# Side-chain replacements in a nanobody against an Ada metal-binding domain protein

The starting design was a 124-residue nanobody, modelled against an Ada DNA repair metal-binding domain-containing protein from Alphaproteobacteria.

Target sequence, possibly a single domain: MCDDDTRWRAIETCDVKAAGTFVYGRDADRIYHSPICRTRPERDGVRFFDTPEAARQQGFRPCKDCYPDQAAWLAGASRWM

Starting design: QVQLQESGGGLVQTGGSLRLSCKASGRTSSILIMAWSRQAPGKQREFVASIAARDGETYYSGSVKGRFTVSRDNAKETVYLQMNDLKPEDSAVYYCAALLDEEDDDRPRLAVYWGRGTQVTVSS

Co-folded model of the target and the binder:
């Protein structure tokens, strides 16, 4: 577990280790992303989710450019299934 | 794009060992993660192990932790899976996968590539 500032830093640095630890999204489009997505979000408006399922329960759909569920699975989060 | 080719599968007795190899070719500098999965007949594909390309950090499923070791040879663009203390339930087709940071003219994106698999059979 880590706080939002740590998660934001992982997005800023494209930290591959984070791909299995959280996803993020914005209410504006309700798309969730891997922390290593090439999208460059502004910090304002970013929401963090502990799992892809948590994001889906809030009405978010997966990004078609970063495959957040597969990226997480390959980074070792296979038990999120 | 990359291509992944697994090798090293075969028949081994319970308690034995095998070492699988996965050679990556193509745009291998874009690889972020290499991973192993497996699929036994009638079962869903399951995660086995992965290694991050940049720092070499590894992850293992609980069913193989302590028995399997994933490693990478940067010079040869090859990832290995050392499988020790093999059990009949380890029998499966083992697949290599790679997560890449692909950039094209229109927009950057991630991609996942899979190998064709190599059969591992552990006899009792």
């Amino acid at each position: 577990m880590c706080d939002d500032d740590t998660r934001w830093r992982a997005i800023e640095t494209c930290d591959v280790k984070a791909a299995g630890t959280f996803v993020y999204g914005r209410d504006a489009d309700r798309i969730y992303h891997s922390p290593i997505c090439r999208t460059r979000p502004e910090r304002d408006g970013v929401r963090f989710f502990d799992t892809p399922e948590a994001a889906r329960q809030q009405g978010f759909r997966p990004c078609k450019d970063c495959y957040p569920d597969q990226a997480a699975w390959l980074a070792g989060a296979s038990r999120w299934m | 794009q990359v291509q992944l080719q697994e090798s090293g599968g075969g028949l081994v007795q319970t308690g034995g060992s095998l070492r699988l190899s996965c050679k990556a070719s193509g745009r291998t500098s874009s690889i972020l993660i290499m991973a192993w999965s497996r699929q036994a007949p009638g079962k869903q594909r399951e995660f086995v192990a992965s290694i991050a390309a940049r720092d070499g950090e590894t992850y293992y499923s609980g069913s193989v932790k302590g028995r399997f070791t994933v490693s990478r040879d940067n010079a040869k663009e090859t990832v290995y899976l050392q499988m020790n203390d093999l059990k009949p339930e380890d029998s499966a087709v083992y697949y290599c996968a790679a997560l890449l940071d692909e950039e094209d003219d229109d927009r950057p994106r991630l991609a996942v590539y899979w190998g064709r698999g190599t059969q591992v059979t552990v006899s009792s």

Numbering is sequential along each chain, without an antibody scheme, and residues belong to the binder unless marked as the target's.

CDR1 rested on target Val16 through Leu32 and Ile33, while framework Ser37, Phe47 and Trp114 gathered around target Trp73. In CDR2, Asp55 paired with target Lys17. CDR3 formed salt bridges to the target's loop residues Arg38 and Asp65.

All structures and outcomes here were computed by prediction, and none was measured. Each trial was built on, and compared with, the best design so far, called the reference.

## Trial 1: glutamate 57 to tyrosine, alanine 97 to serine

Swapped into the reference, these replacements impaired predicted binding. Glu57 had only grazed target Lys17, and Ala97 target Leu74. The variant could not be placed reliably, and such faint contacts did not explain the loss.

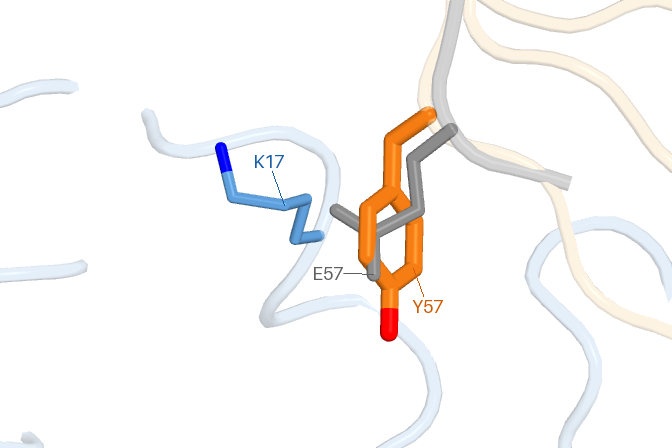
Glutamate 57 to tyrosine beside target Lys17, with the old side chain gray, the new one orange and the target residue blue. These views use one predicted model apiece and draw its polar contacts as dashes; the text counts only contacts that most of the models share.

## Trial 2: arginine 109 to histidine, leucine 110 to asparagine

The His109, Asn110 variant lost predicted affinity and had no dependable pose. Arg109 had leaned on target Asp65, and Leu110 on target Ile36 and Cys66. A polar amide may have suited that hydrophobic patch poorly, though neither replacement was isolated.

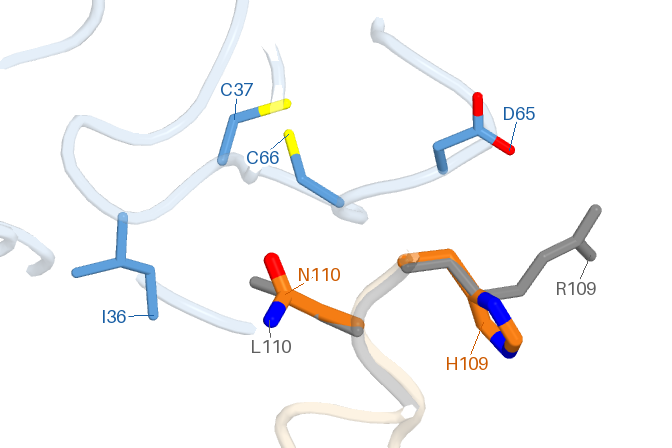
Leucine 110 to asparagine and arginine 109 to histidine, near target Ile36, Asp65 and Cys66.

## Trial 3: aspartate 101 to glutamate

Glutamate at 101 left predicted binding about the same. It kept the salt bridge to target Arg38 but no longer packed against it. Elsewhere, Arg45 reached target Trp73 and Leu99 left target Leu74. The preserved charge may have mattered more than side-chain length. Asp101 stayed.

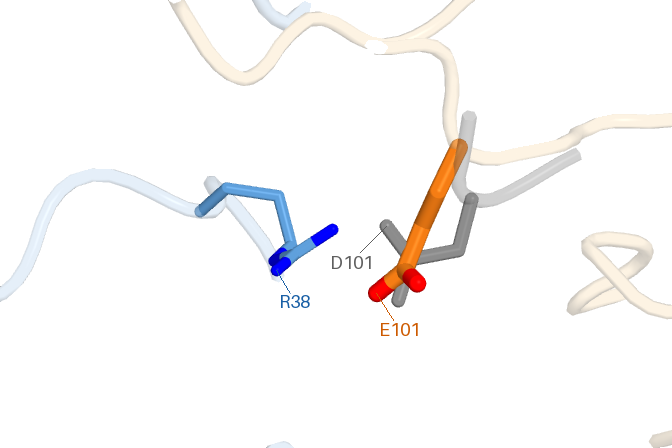
Aspartate 101 to glutamate beside target Arg38.

## Trial 4: leucine 32 to methionine, arginine 109 to glutamine

The computed call on this pair was worse, and its placement was uncertain. Flexible methionine may have fitted target Val16 less well than leucine, while glutamine removed a positive charge beside target Asp65. Either could have contributed.

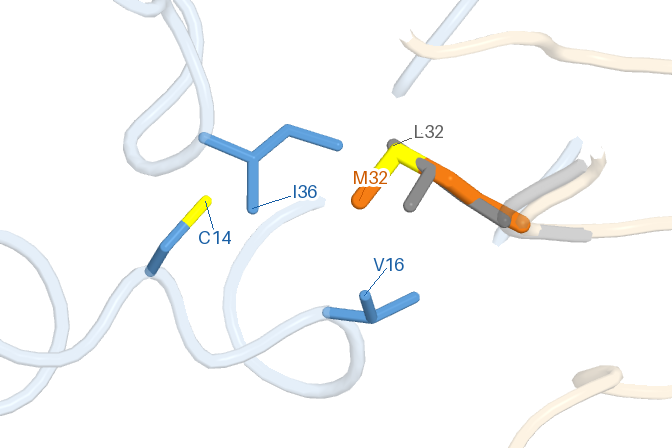
Leucine 32 to methionine near target Cys14, Val16 and Ile36.

## Trial 5: isoleucine 33 to valine, glutamate 103 to aspartate, proline 108 to asparagine

Introduced together, these replacements severely impaired modelled binding, leaving no trustworthy pose. Ile33 had spanned target Val16, Leu74 and Ala75, while Glu103 and Pro108 both met target Arg38. Shorter side chains and a looser CDR3 were plausible causes.

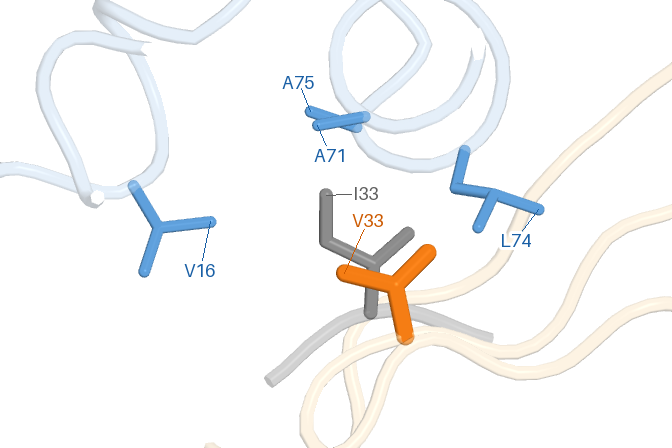
Isoleucine 33 to valine among target Val16, Leu74 and Ala75.

## Trial 6: serine 50 to tryptophan

The Trp50 variant lost predicted affinity and could not be positioned with confidence. Ser50 had hydrogen-bonded to the backbone of target Leu74. Tryptophan removed that hydroxyl and probably crowded a closely fitting spot.

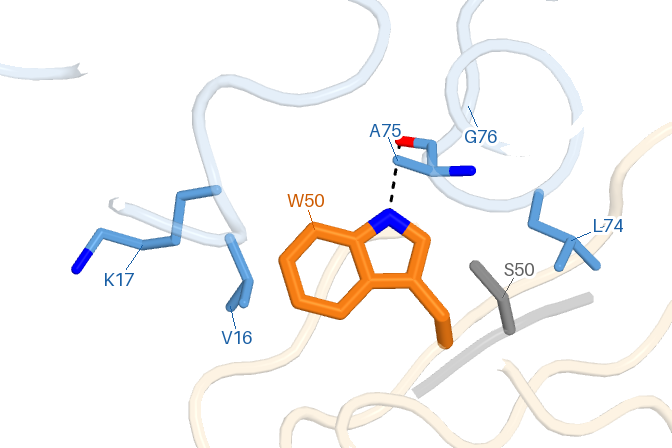
Serine 50 to tryptophan near target Leu74, Ala75 and Gly76.

## Trial 7: leucine 99 to alanine, proline 108 to glutamate

Ala99 with Glu108 greatly weakened predicted binding, and no convincing complex emerged. Leu99 had covered target Ala71 and Leu74, a reach that alanine's methyl group was unlikely to match. Removing the proline ring from target Arg38 may also have hurt.

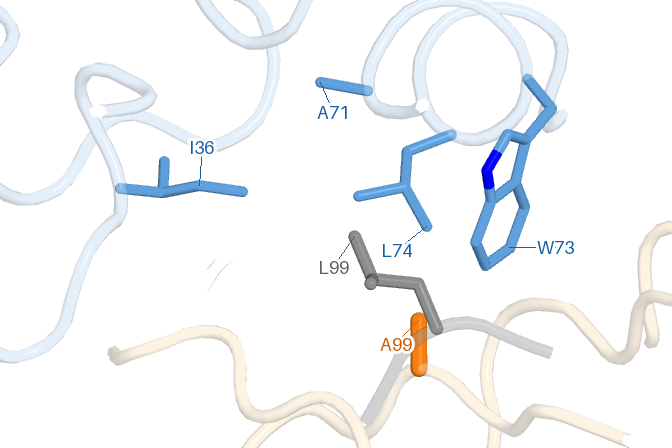
Leucine 99 to alanine near target Ala71, Trp73 and Leu74.

## Trial 8: glutamate 103 to threonine

For threonine at 103, the computed call was better. The salt bridge to target Arg38 gave way to a glancing touch. Pro108 gained target Thr39, while packing was lost between Asp101 and target Arg38, and between Arg109 and target Asp65. These contacts did not readily explain the gain, though less repulsion within the acidic CDR3 was possible. Thr103 entered the reference.

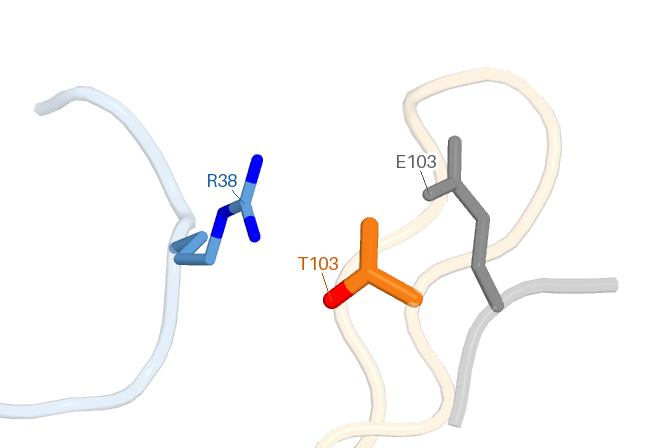
Glutamate 103 to threonine beside target Arg38.

## Trial 9: serine 50 to alanine, leucine 110 to phenylalanine

Placed in the new reference, this pair sharply impaired predicted binding and left the pose unresolved. Alanine lacked the hydroxyl that Ser50 had offered target Leu74, and phenylalanine may have been too bulky against target Ile36 and Cys66.

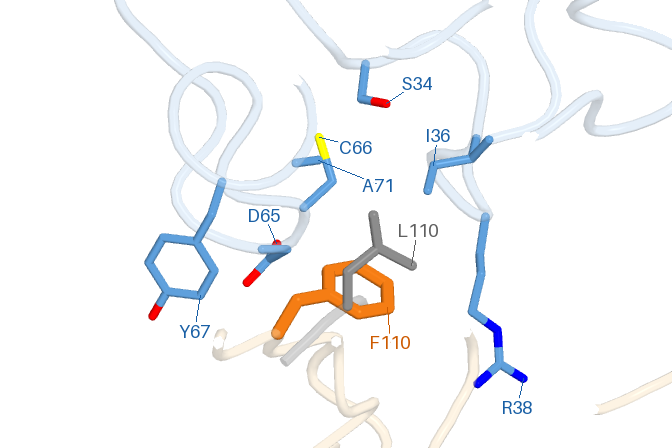
Leucine 110 to phenylalanine near target Ile36, Asp65 and Cys66.

## Trial 10: glutamate 57 to aspartate, alanine 111 to glycine

The Asp57, Gly111 variant gained predicted affinity. Glu57 had held no lasting contact, whereas Asp57 packed against target Lys17 and formed a salt bridge, suggesting that the shorter acid placed its charge better. Position 111 made no consistent contact before or after, but neighbouring Val112 gained target Tyr67, so glycine may have helped indirectly. Both replacements were carried forward.

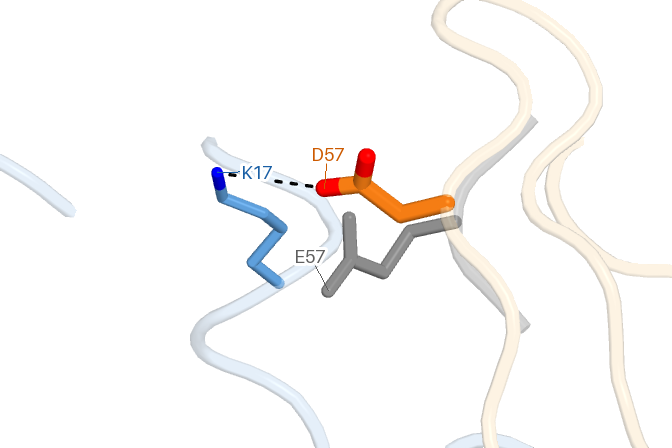
Glutamate 57 to aspartate beside target Lys17.

## Trial 11: proline 108 to tyrosine, leucine 110 to valine

Tyr108 with Val110 weakened modelled binding by a wide margin, with no reliable placement. Pro108 had lain against target Arg38 and Thr39, and tyrosine may have distorted that stretch of CDR3. Valine may also have fallen short of target Ile36 and Cys66.

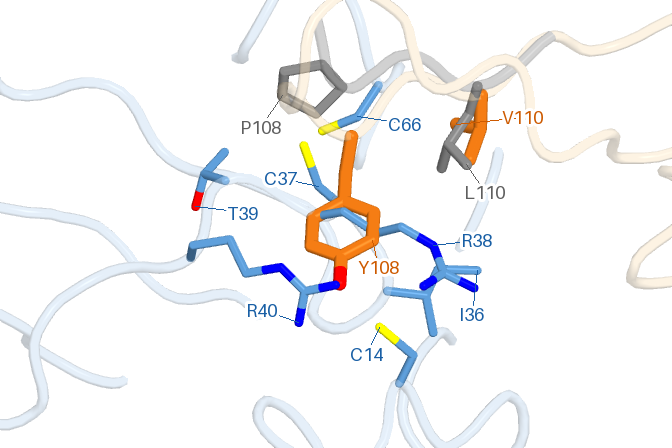
Leucine 110 to valine and proline 108 to tyrosine, overlaid on the reference pose near target Ile36, Arg38, Thr39 and Cys66.

## Trial 12: alanine 52 to isoleucine, leucine 100 to threonine, arginine 109 to histidine

The prediction for this trio was better. Ala52 had only brushed target Val16, whereas Ile52 packed against it, plausibly burying more hydrophobic surface. Position 100 still had no regular partner, and His109 lay against target Asp65 as arginine had. Leu110 gained target Arg38, while Phe47 and Val112 lost target Leu74 and Pro108 lost target Thr39.

All three joined the reference, with credit unassigned. The tolerance of His109 here suggested that Asn110 had been the liability in trial 2.

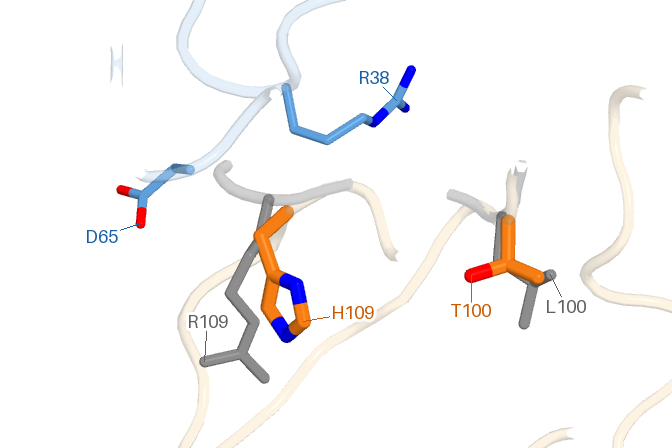
Arginine 109 to histidine and leucine 100 to threonine, with target Arg38 and Asp65.

## Trial 13: proline 108 to leucine

Swapped into the reference, leucine impaired predicted binding. It touched target Cys37, Arg38 and Thr39, where proline had met only the arginine, but Leu110 lost its contact with target Arg38. Proline's restraint on the backbone was perhaps worth more than the wider contact.

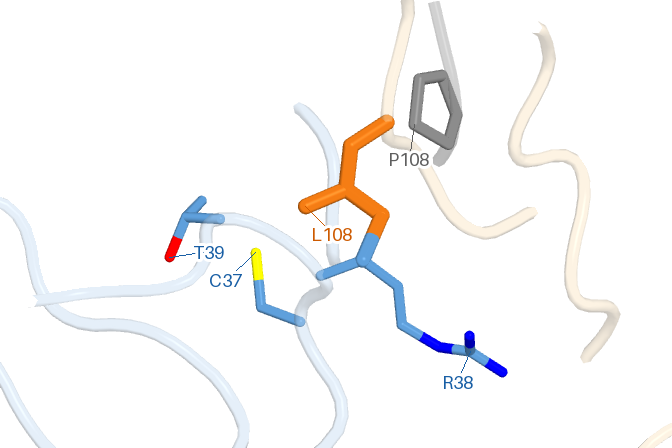
Proline 108 to leucine beside target Cys37, Arg38 and Thr39.

## Trial 14: arginine 107 to histidine, proline 108 to leucine

The His107, Leu108 variant lost predicted affinity. Histidine gave up the salt bridge to target Asp65, while Leu108 lay on target Arg38 and Thr39. Because Leu108 had already been unfavorable alone, the cost of the broken bridge remained unclear.

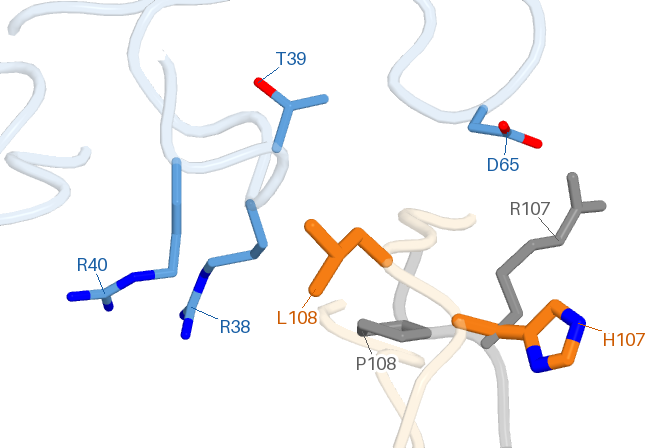
Proline 108 to leucine and arginine 107 to histidine, near target Arg38, Thr39 and Asp65.

## Trial 15: leucine 32 to proline

Proline at 32 drastically weakened predicted binding and yielded no credible pose. It removed the side chain that had rested on target Val16 and may also have bent CDR1 out of shape.

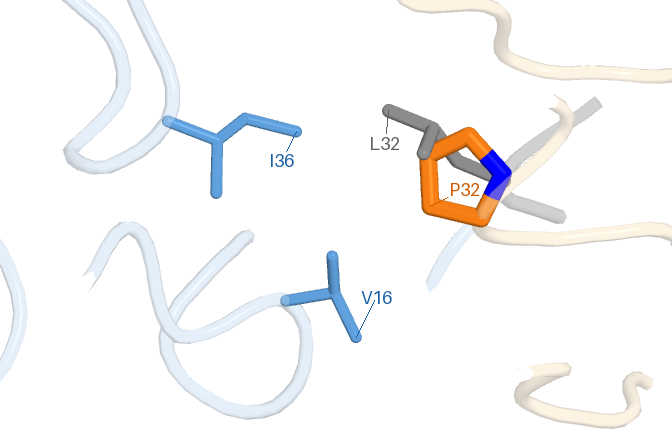
Leucine 32 to proline near target Val16 and Ile36.

## Trial 16: leucine 32 to alanine, serine 50 to glutamine, tyrosine 59 to phenylalanine

The computed call was far worse, with the pose in doubt. Alanine offered target Val16 less surface, glutamine added bulk beside target Leu74, and phenylalanine removed the hydroxyl from the ring over target Ala75 and Gly76. Their effects could not be separated.

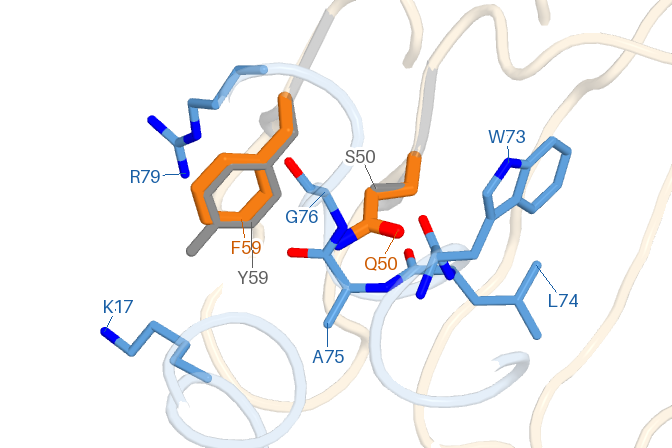
Tyrosine 59 to phenylalanine and serine 50 to glutamine, overlaid on the reference pose near target Leu74, Ala75 and Gly76.

## The final design and what the target wants

The best design came from trial 12 and carried Ile52, Asp57, Thr100, Thr103, His109 and Gly111. It was predicted to bind far better than the start, with moderate confidence in its interface.

Final design: QVQLQESGGGLVQTGGSLRLSCKASGRTSSILIMAWSRQAPGKQREFVASIIARDGDTYYSGSVKGRFTVSRDNAKETVYLQMNDLKPEDSAVYYCAALTDETDDDRPHLGVYWGRGTQVTVSS

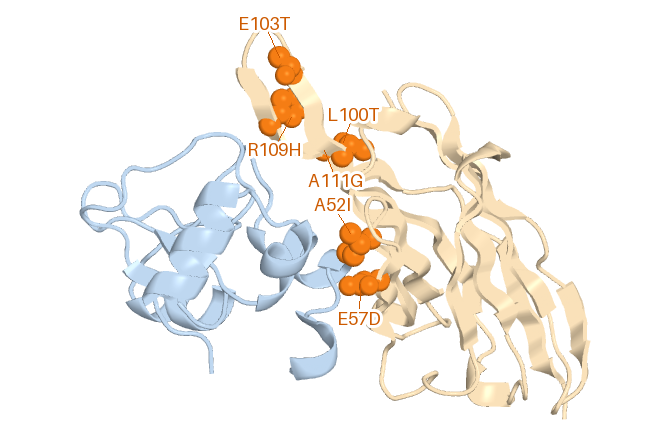
The final complex, with the target pale blue, the binder pale orange and side chains differing from the start as orange spheres.

The predictions favored aliphatic side chains over the target's hydrophobic surface: Leu32, Ile33 and Ile52 around target Val16, Leu99 on target Ala71, and Leu110 on target Ile36 and Cys66, with its backbone bonded to target Asp65. Aromatic Phe47, Tyr59 and Trp114 covered the target stretch from Trp73 to Ser78, although none was tested alone.

Among polar contacts, they favored small Ser50 at the backbone of target Leu74, aspartates 55 and 57 at target Lys17, either acid at 101 facing target Arg38, and Arg107 at target Asp65. Threonine was preferred to glutamate at 103, despite the lost salt bridge.

They disfavored bulk at 50, proline at 32 and losing Pro108. Every variant that replaced Leu110 also fared worse, though always alongside another replacement.